The surface this binder covered was a patch of helix and loops on a glutathione-dependent peroxiredoxin from Rhodobacterales, where greasy side chains lay alongside threonines and glycines. The binder, a 63-residue miniprotein, faced it with its first two helices.

Here is the target: MTISIGENLPAGSLMTIGESGPEPVALEHLTKGRKVVIFGLPGAFTGTCSTAHLPSFMRTVGDFKAKGVDEIICLSVNDPFVMDAWDKAHGASEAGVTMLADPVGDLTVAMGLEFNAPAIGFVNRSRRYSALVEDGVLKVLNEEEAPGTCEISAGETLLAQI

And here is the starting binder: DEELYRRILPYVRRFQRRYRSRLTEDQWYAFIFYLEWFLERNPDADPDEVDDFARRIFRRLRR

A model of the two together, with the target as the first chain:
């Protein structure tokens, strides 16, 4: 069941590569008392994610920050090593996007934003969406109807709604 | 790469009209990722080559 506007985000222990290697990141530590953008996507290194969705947030970071957004988070059901490699390939963290893994998809499933394509080995992968979260409460959710589109969930689209 | 996305989108819309109702949701999502892979790896593919690939993947996903 997909999370609704006005609900609190579920608790989530995410993963990143920090200075000492793989590190957990508690989602509520990122969202409590803060205005946060979260965008989710099917996977690191996939076509639309790499060519459209991630770039749309990389180029709009400054504009989001000017509107009081404290952090722009990319969320994907991947392990943290894959997310780190993808980050480096695009310079995403250098552009100001926080790249986080949901390595078993627990948070993604808890939000009801998962999809499956087992013929290509995708299980509990993230649908394509963008979201505004204030103090842990979902304020805006733009979910694509199909994984090959990046229109309603693009950075510019969310930016215009804030 | 904005050029790749611009190529992908028209094909997604074309094949949604042609195939979406004949696939399960899981099969349709898999189809999209096959298409993205093909277009990324074959930047010079013409529309007939893309159509041929799409037909093969549609048949594979259905059995």
């Amino acid at each position: 069941m997909t999370i609704s506007i006005g609900e609190n985000l579920p608790a989530g222990s995410l993963m990143t590569i920090g200075e000492s290697g793989p590190e957990p990141v508690a989602l509520e530590h990122l969202t409590k008392g803060r205005k946060v953008v979260i965008f989710g996507l099917p996977g690191a290194f996939t076509g639309t994610c790499s060519t459209a969705h991630l770039p749309s947030f990389m180029r709009t970071v400054g504009d989001f920050k000017a509107k009081g957004v404290d952090e722009i988070i990319c969320l994907s059901v991947n392990d943290p090593f894959v997310m780190d490699a993808w980050d480096k390939a695009h310079g995403a963290s250098e552009a100001g996007v926080t790249m986080l893994a949901d390595p078993v998809g627990d948070l993604t499933v808890a939000m009801g934003l998962e999809f499956n394509a087992p013929a290509i080995g995708f299980v509990n992968r993230s649908r394509r969406y963008s979201a505004l979260v204030e103090d842990g409460v979902l304020k805006v959710l733009n979910e694509e109807e199909a994984p090959g589109t990046c229109e309603i969930s693009a950075g510019e689209t969310l930016l215009a709604q804030i | 790469d904005e050029e790749l996305y611009r190529r992908i989108l028209p094909y997604v819309r074309r094949f949604q009209r042609r195939y979406r109702s004949r696939l399960t949701e899981d099969q349709w999502y898999a189809f999209i990722f096959y298409l993205e892979w093909f277009l990324e790896r074959n930047p010079d593919a013409d529309p007939d080559e893309v159509d041929d690939f799409a037909r093969r993947i549609f048949r594979r996903l259905r059995r």

Every structure and binding effect I describe was computed, and none was measured. Residues I name below 40 belong to the binder, and the higher numbers to the target. Each mutant was compared with the baseline, the best design up to that point.

We begin with Phe33→Met, in the second helix, where the ring lay among Pro42, Thr46, Phe115, Ile120, Phe122 and Pro147. The prediction: a worse binder. Methionine lost Pro42 and Phe115, probably because a slender chain could not fill this hydrophobic pocket as a ring did.

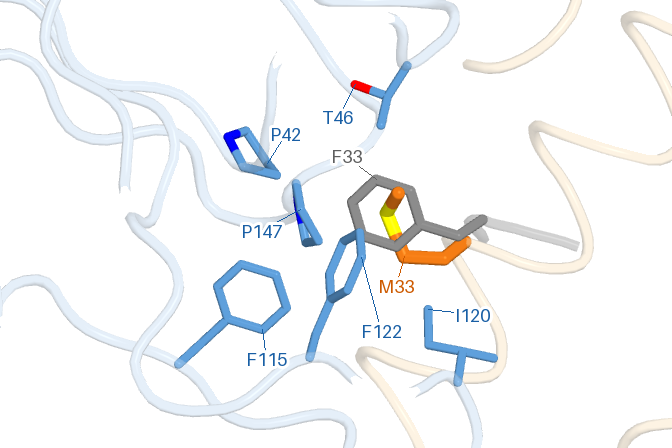
Phe33→Met among target Pro42, Thr46, Phe115, Ile120, Phe122 and Pro147, with the old side chain gray, the new one orange and the target blue. In every panel, a dashed line is a polar contact in that particular model; the description keeps to bonds found in a majority of the models.

Asp1→Ser changed the binder's tip, which only grazed Thr51. Predicted binding stayed level. Serine grazed it too, so the charge apparently mattered little.

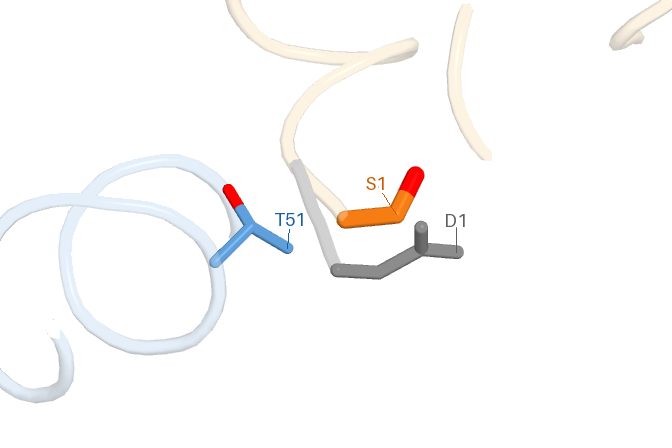
Asp1→Ser beside target Thr51.

Tyr34→Met replaced a second-helix ring resting on Ile120. Given this mutation, the model expected essentially unaltered binding. Methionine kept that contact, while Ala30 reached Ile120 and Leu4 reached Gly47. Either greasy side chain seemed adequate here.

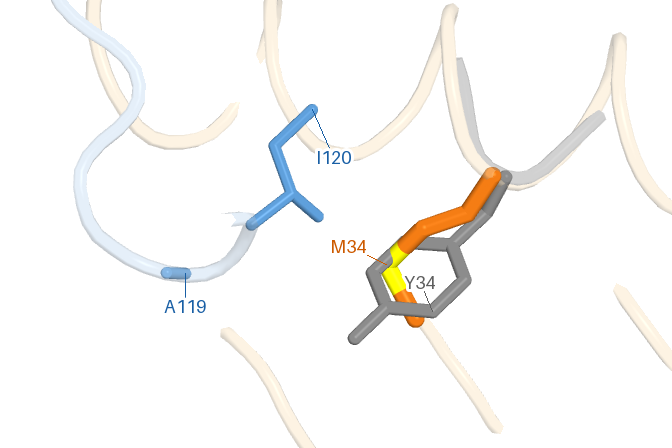
Tyr34→Met near target Ala119 and Ile120.

Leu4→Glu put a charge in the first helix, where leucine leaned on Thr51. The prediction: no real change in binding. Glutamate still met Thr51, suggesting a tolerant edge position. Elsewhere, Tyr5 gained a hydrogen bond to Glu151, and Pro147 traded contact with Phe33 for Trp28.

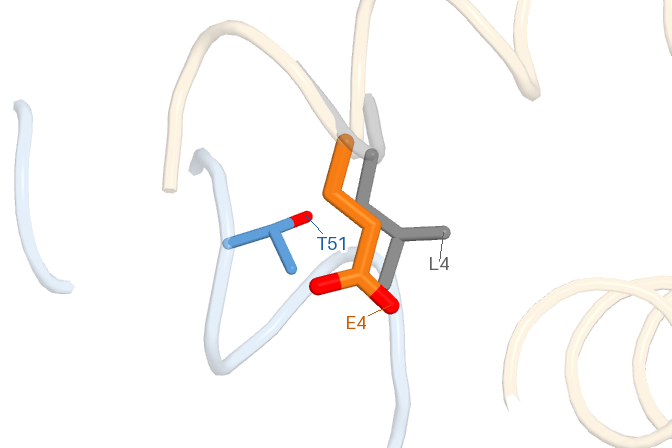
Leu4→Glu beside target Thr51.

Glu3→Arg + Asp26→Glu came together. Glu3 had no lasting target contact, and Asp26 sat against Asn116 and Pro118. Predicted binding rose, and the pair entered the baseline. Arg3 stayed clear of the target, and Glu26 kept the same partners. Tyr5 now hydrogen-bonded to Glu151, and Tyr29 bonded to the Glu145 backbone and touched Ala146, though Leu9 left Thr149. The binder may have settled differently, but I cannot credit either mutation alone.

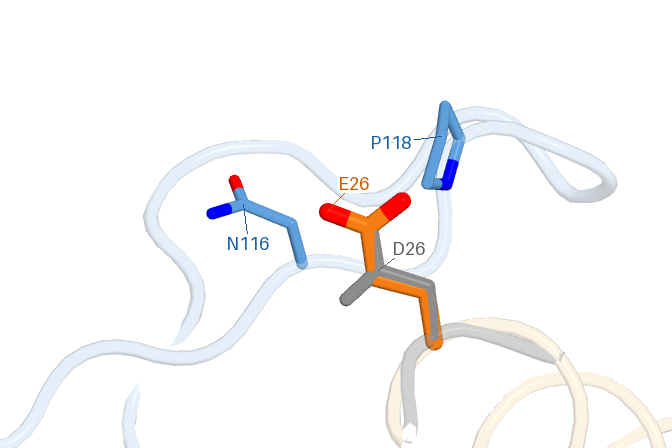
Asp26→Glu near target Asn116 and Pro118.

Asp1→Ser was then tried on this baseline, where aspartate brushed Ser50 and Thr51. The model expected binding to be much the same. Serine brushed only Thr51, again suggesting that the tip contributed little.

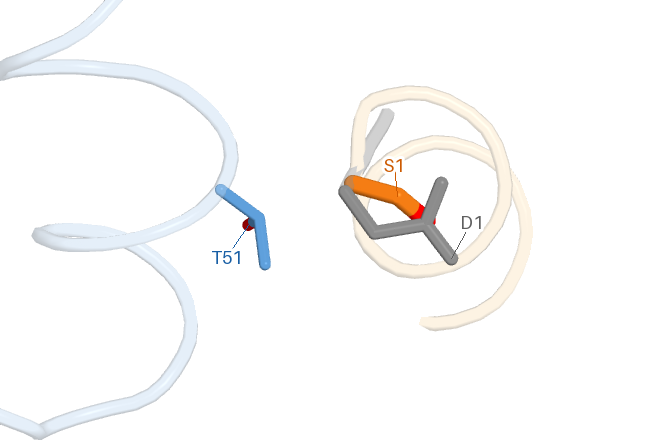
Asp1→Ser next to target Thr51.

Glu36→Ile replaced a second-helix carboxylate that hydrogen-bonded to the backbone of Gly47 and Thr48, and to the Thr48 side chain. The prediction: a worse binder. Isoleucine touched only Gly148, while Tyr5 and Tyr29 lost their bonds to the target backbone. A hydrocarbon cannot accept hydrogen bonds, which likely explained the loss.

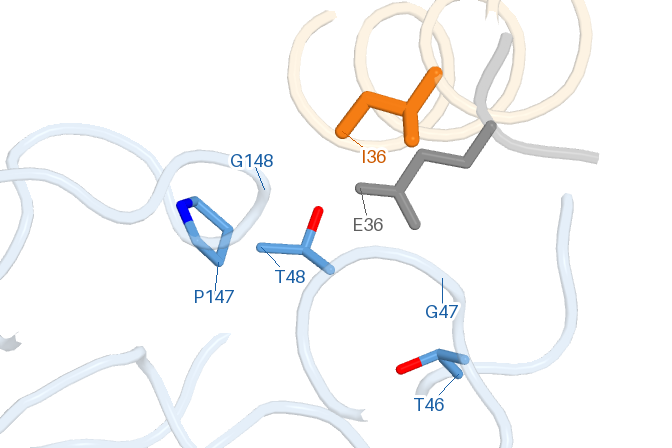
Glu36→Ile near target Thr46, Gly47, Thr48, Pro147 and Gly148.

In Leu4→Ile + Tyr29→Gly, the leucine had touched Thr51. The tyrosine, in the second helix, had lain against Phe115, Ala146 and Pro147, hydrogen-bonding to Arg127 and the Glu145 backbone. Predicted binding dropped. Ile4 kept Thr51, but Gly29 only skimmed the surface, and Tyr5 lost its bond to Glu151. I suspect the missing ring, along with glycine's poor fit in helices, though neither mutation was tested alone.

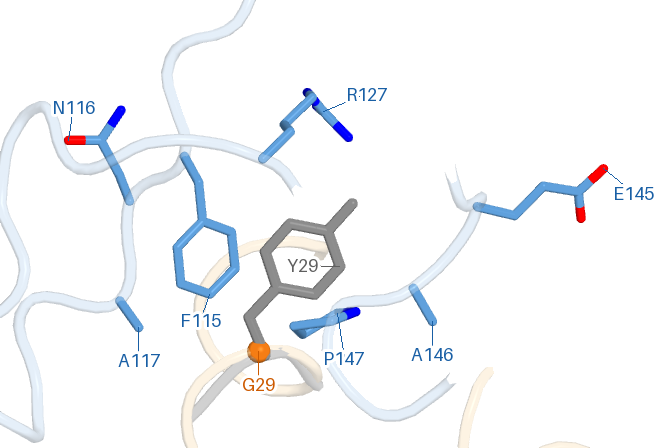
Tyr29→Gly near target Phe115, Arg127, Glu145, Ala146 and Pro147.

Ile32→Leu reshaped a second-helix side chain that rested on Pro147. The model expected roughly unaltered binding. Leucine merely brushed Ala146, Tyr29 lost its backbone partner, and Thr48 exchanged a close contact with Tyr5 for one with Glu36. The isoleucine's contact was apparently dispensable.

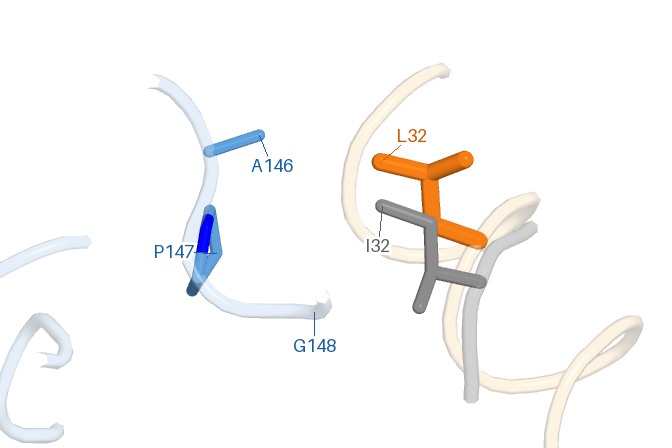
Ile32→Leu near target Ala146, Pro147 and Gly148.

Val12→Thr swapped a methyl for a hydroxyl in the first helix, where valine just reached Gly148. The prediction: a better binder, and our new baseline. Threonine also just reached Gly148, and Glu36 nestled against Thr48. A hydroxyl might suit the exposed backbone nearby, but no hydrogen bond appeared in this structure to explain the gain.

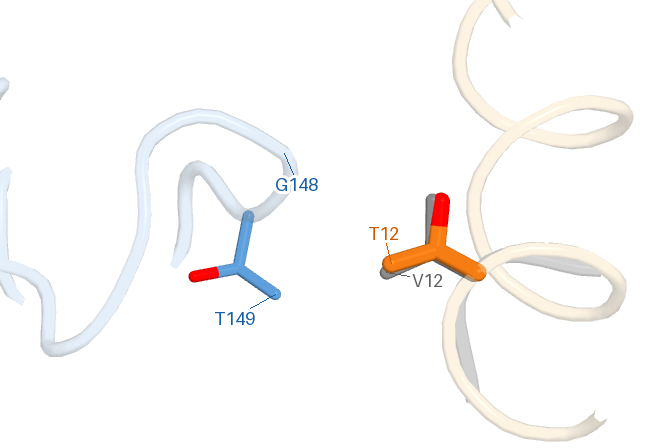
Val12→Thr near target Gly148 and Thr149.

Phe31→Leu altered a second-helix residue with no persistent target contact. Predicted binding rose, and this mutation was carried forward too. Leucine made no steady contact either, yet Ile8 now met Gly47 and Gly148, and Thr12 hydrogen-bonded to the Gly148 backbone. Tyr29 let go of Glu145 and Ala146, and Glu36 eased off Thr48 while keeping its hydrogen bonds. Perhaps the smaller side chain let the helices sit differently together.

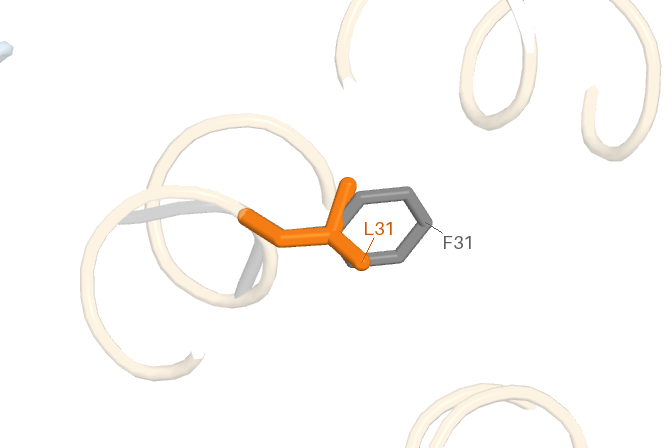
Phe31→Leu, with no target residue near enough to draw.

Glu36→Asn put a shorter, neutral side chain where glutamate bonded to Gly47 and Thr48. The model expected greatly diminished binding. Asparagine bonded to the Thr48 side chain and the Gly148 backbone, but missed the backbone of Gly47 and Thr48. Ile32 and Phe33 met Gly148, while Leu4 lost Gly47 and Thr51, and Tyr5 lost Thr48. Taken with the isoleucine, this suggested that the site needed glutamate's reach, its charge, or both.

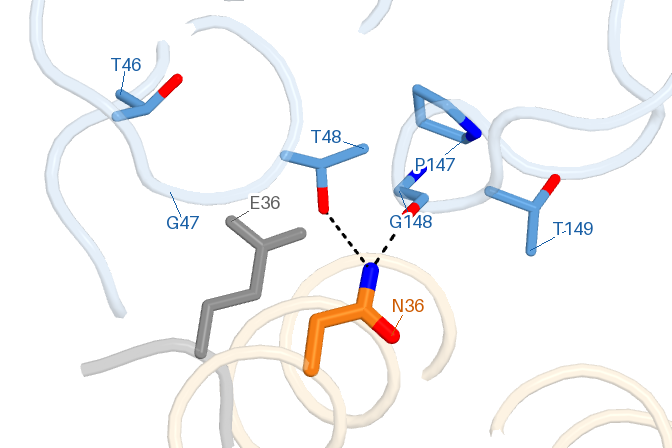
Glu36→Asn near target Thr46, Gly47, Thr48 and Gly148.

Thr12→His brought a ring to where threonine touched Gly148 and bonded to its backbone. The prediction: a worse binder. Histidine lay against Gly148 and Thr149 without that bond, and Ile8 and Leu9 lost their target contacts. Its bulk probably held the first helix away.

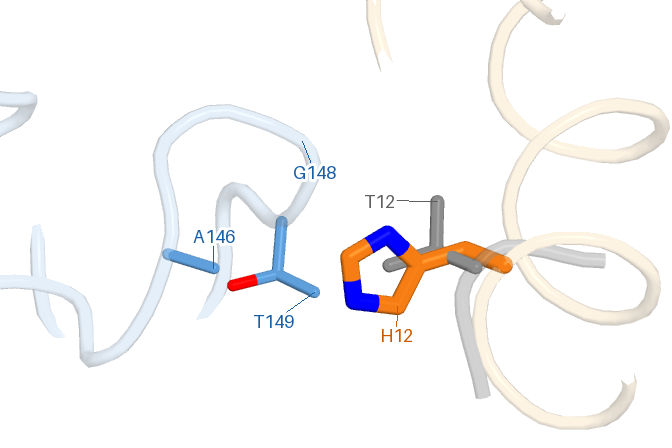
Thr12→His near target Ala146, Gly148 and Thr149.

Tyr5→Leu changed a first-helix residue that touched Thr48, Thr51, Ala52, Thr149 and Cys150. It also hydrogen-bonded to Glu151, to the Cys150 backbone and, through its own backbone, to Thr51. Predicted binding dropped sharply. Leucine kept Ala52, Thr149 and Cys150 but none of the bonds, and Leu4, Ile8 and Thr12 lost contacts too. The tyrosine seemed to anchor the whole helix.

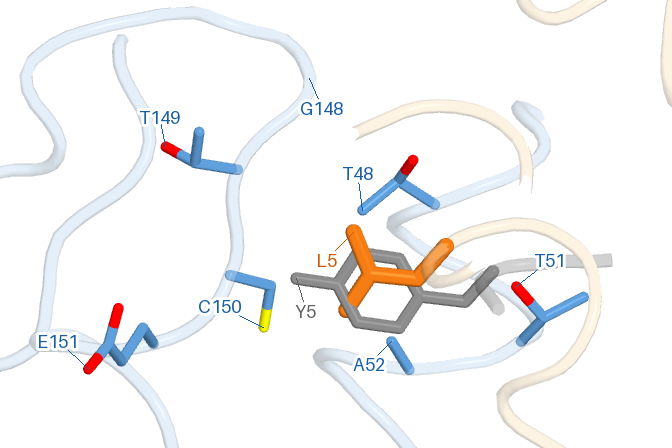
Tyr5→Leu among target Thr48, Thr51, Ala52, Thr149, Cys150 and Glu151.

Tyr5→Trp offered a larger ring for the same groove between Thr48 and Cys150. The model expected severely diminished binding. Tryptophan touched Thr48, Thr149, Cys150 and Glu151 without hydrogen bonds, and Leu4 and Ile8 lost contacts. So being aromatic was apparently insufficient, and tyrosine's shape and hydroxyl probably both counted.

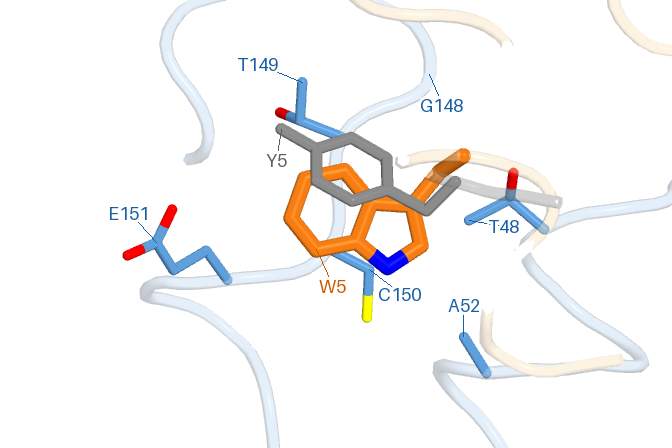
Tyr5→Trp near target Thr48, Ala52, Thr149, Cys150 and Glu151, with the old binder overlaid on the new pose.

Thr12→Ser removed a methyl from the residue bonded to the Gly148 backbone. The prediction: a worse binder. Serine kept both the bond and the contact, so the contacts did not explain it. The methyl may have filled space or steadied the hydroxyl.

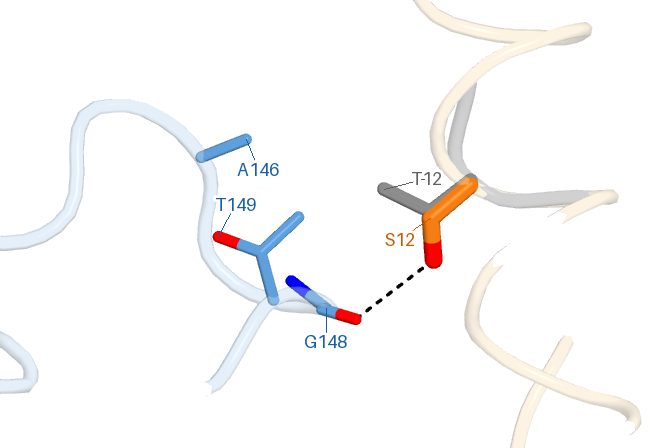
Thr12→Ser near target Ala146, Gly148 and Thr149.

In Leu4→Met + Thr12→Val, leucine had touched Gly47 and Thr51, and threonine had bonded to Gly148. Predicted binding fell steeply. Met4 kept only Thr51, and Val12 touched Gly148 without bonding. Glu2 lost its salt bridge to Arg59, Tyr5 its bond to Thr51, and Ile8 its contact with Gly47. The missing hydroxyl plausibly contributed, given the earlier comparison with valine, but methionine may have shared the cost.

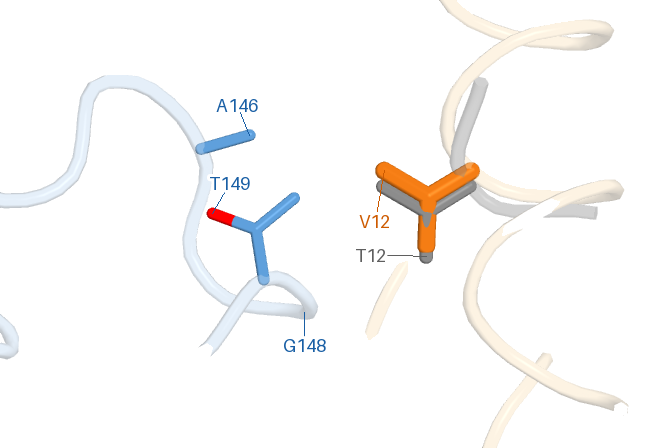
Thr12→Val near target Ala146, Gly148 and Thr149.

The best design overall therefore carried Glu3→Arg + Val12→Thr + Asp26→Glu + Phe31→Leu. It was predicted to bind far better than the start, and its interface was modelled with confidence.

Here is its sequence: DERLYRRILPYTRRFQRRYRSRLTEEQWYALIFYLEWFLERNPDADPDEVDDFARRIFRRLRR

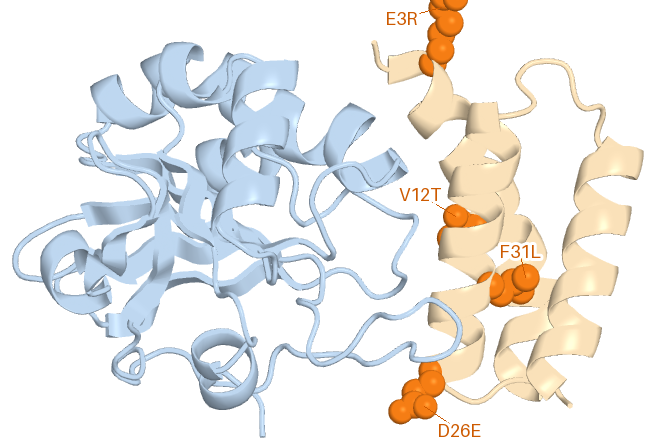
The final complex, with the target pale blue, the binder pale orange and the changed side chains as orange spheres.

So what did this target want? The predictions favored tyrosine at binder position 5, bonding to Cys150 and Glu151, phenylalanine at 33, filling the hydrophobic pocket, and glutamate at 36, reaching the backbone of Gly47 and Thr48. At 12 they favored threonine, small and branched, with a hydroxyl for Gly148. Tyr29, between Phe115, Pro147 and Arg127, looked worth keeping, on less direct evidence. Leucine at 31 helped from outside the interface, and Arg3 and Glu26 helped as a pair, while positions 1, 4, 32 and 34 tolerated the single mutations tried.

The predictions argued against trading the ring at 33 for a flexible chain, putting a shorter, uncharged residue at 36, making position 12 larger or smaller, and giving up the hydrogen bonds of Tyr5 for hydrophobic contact alone.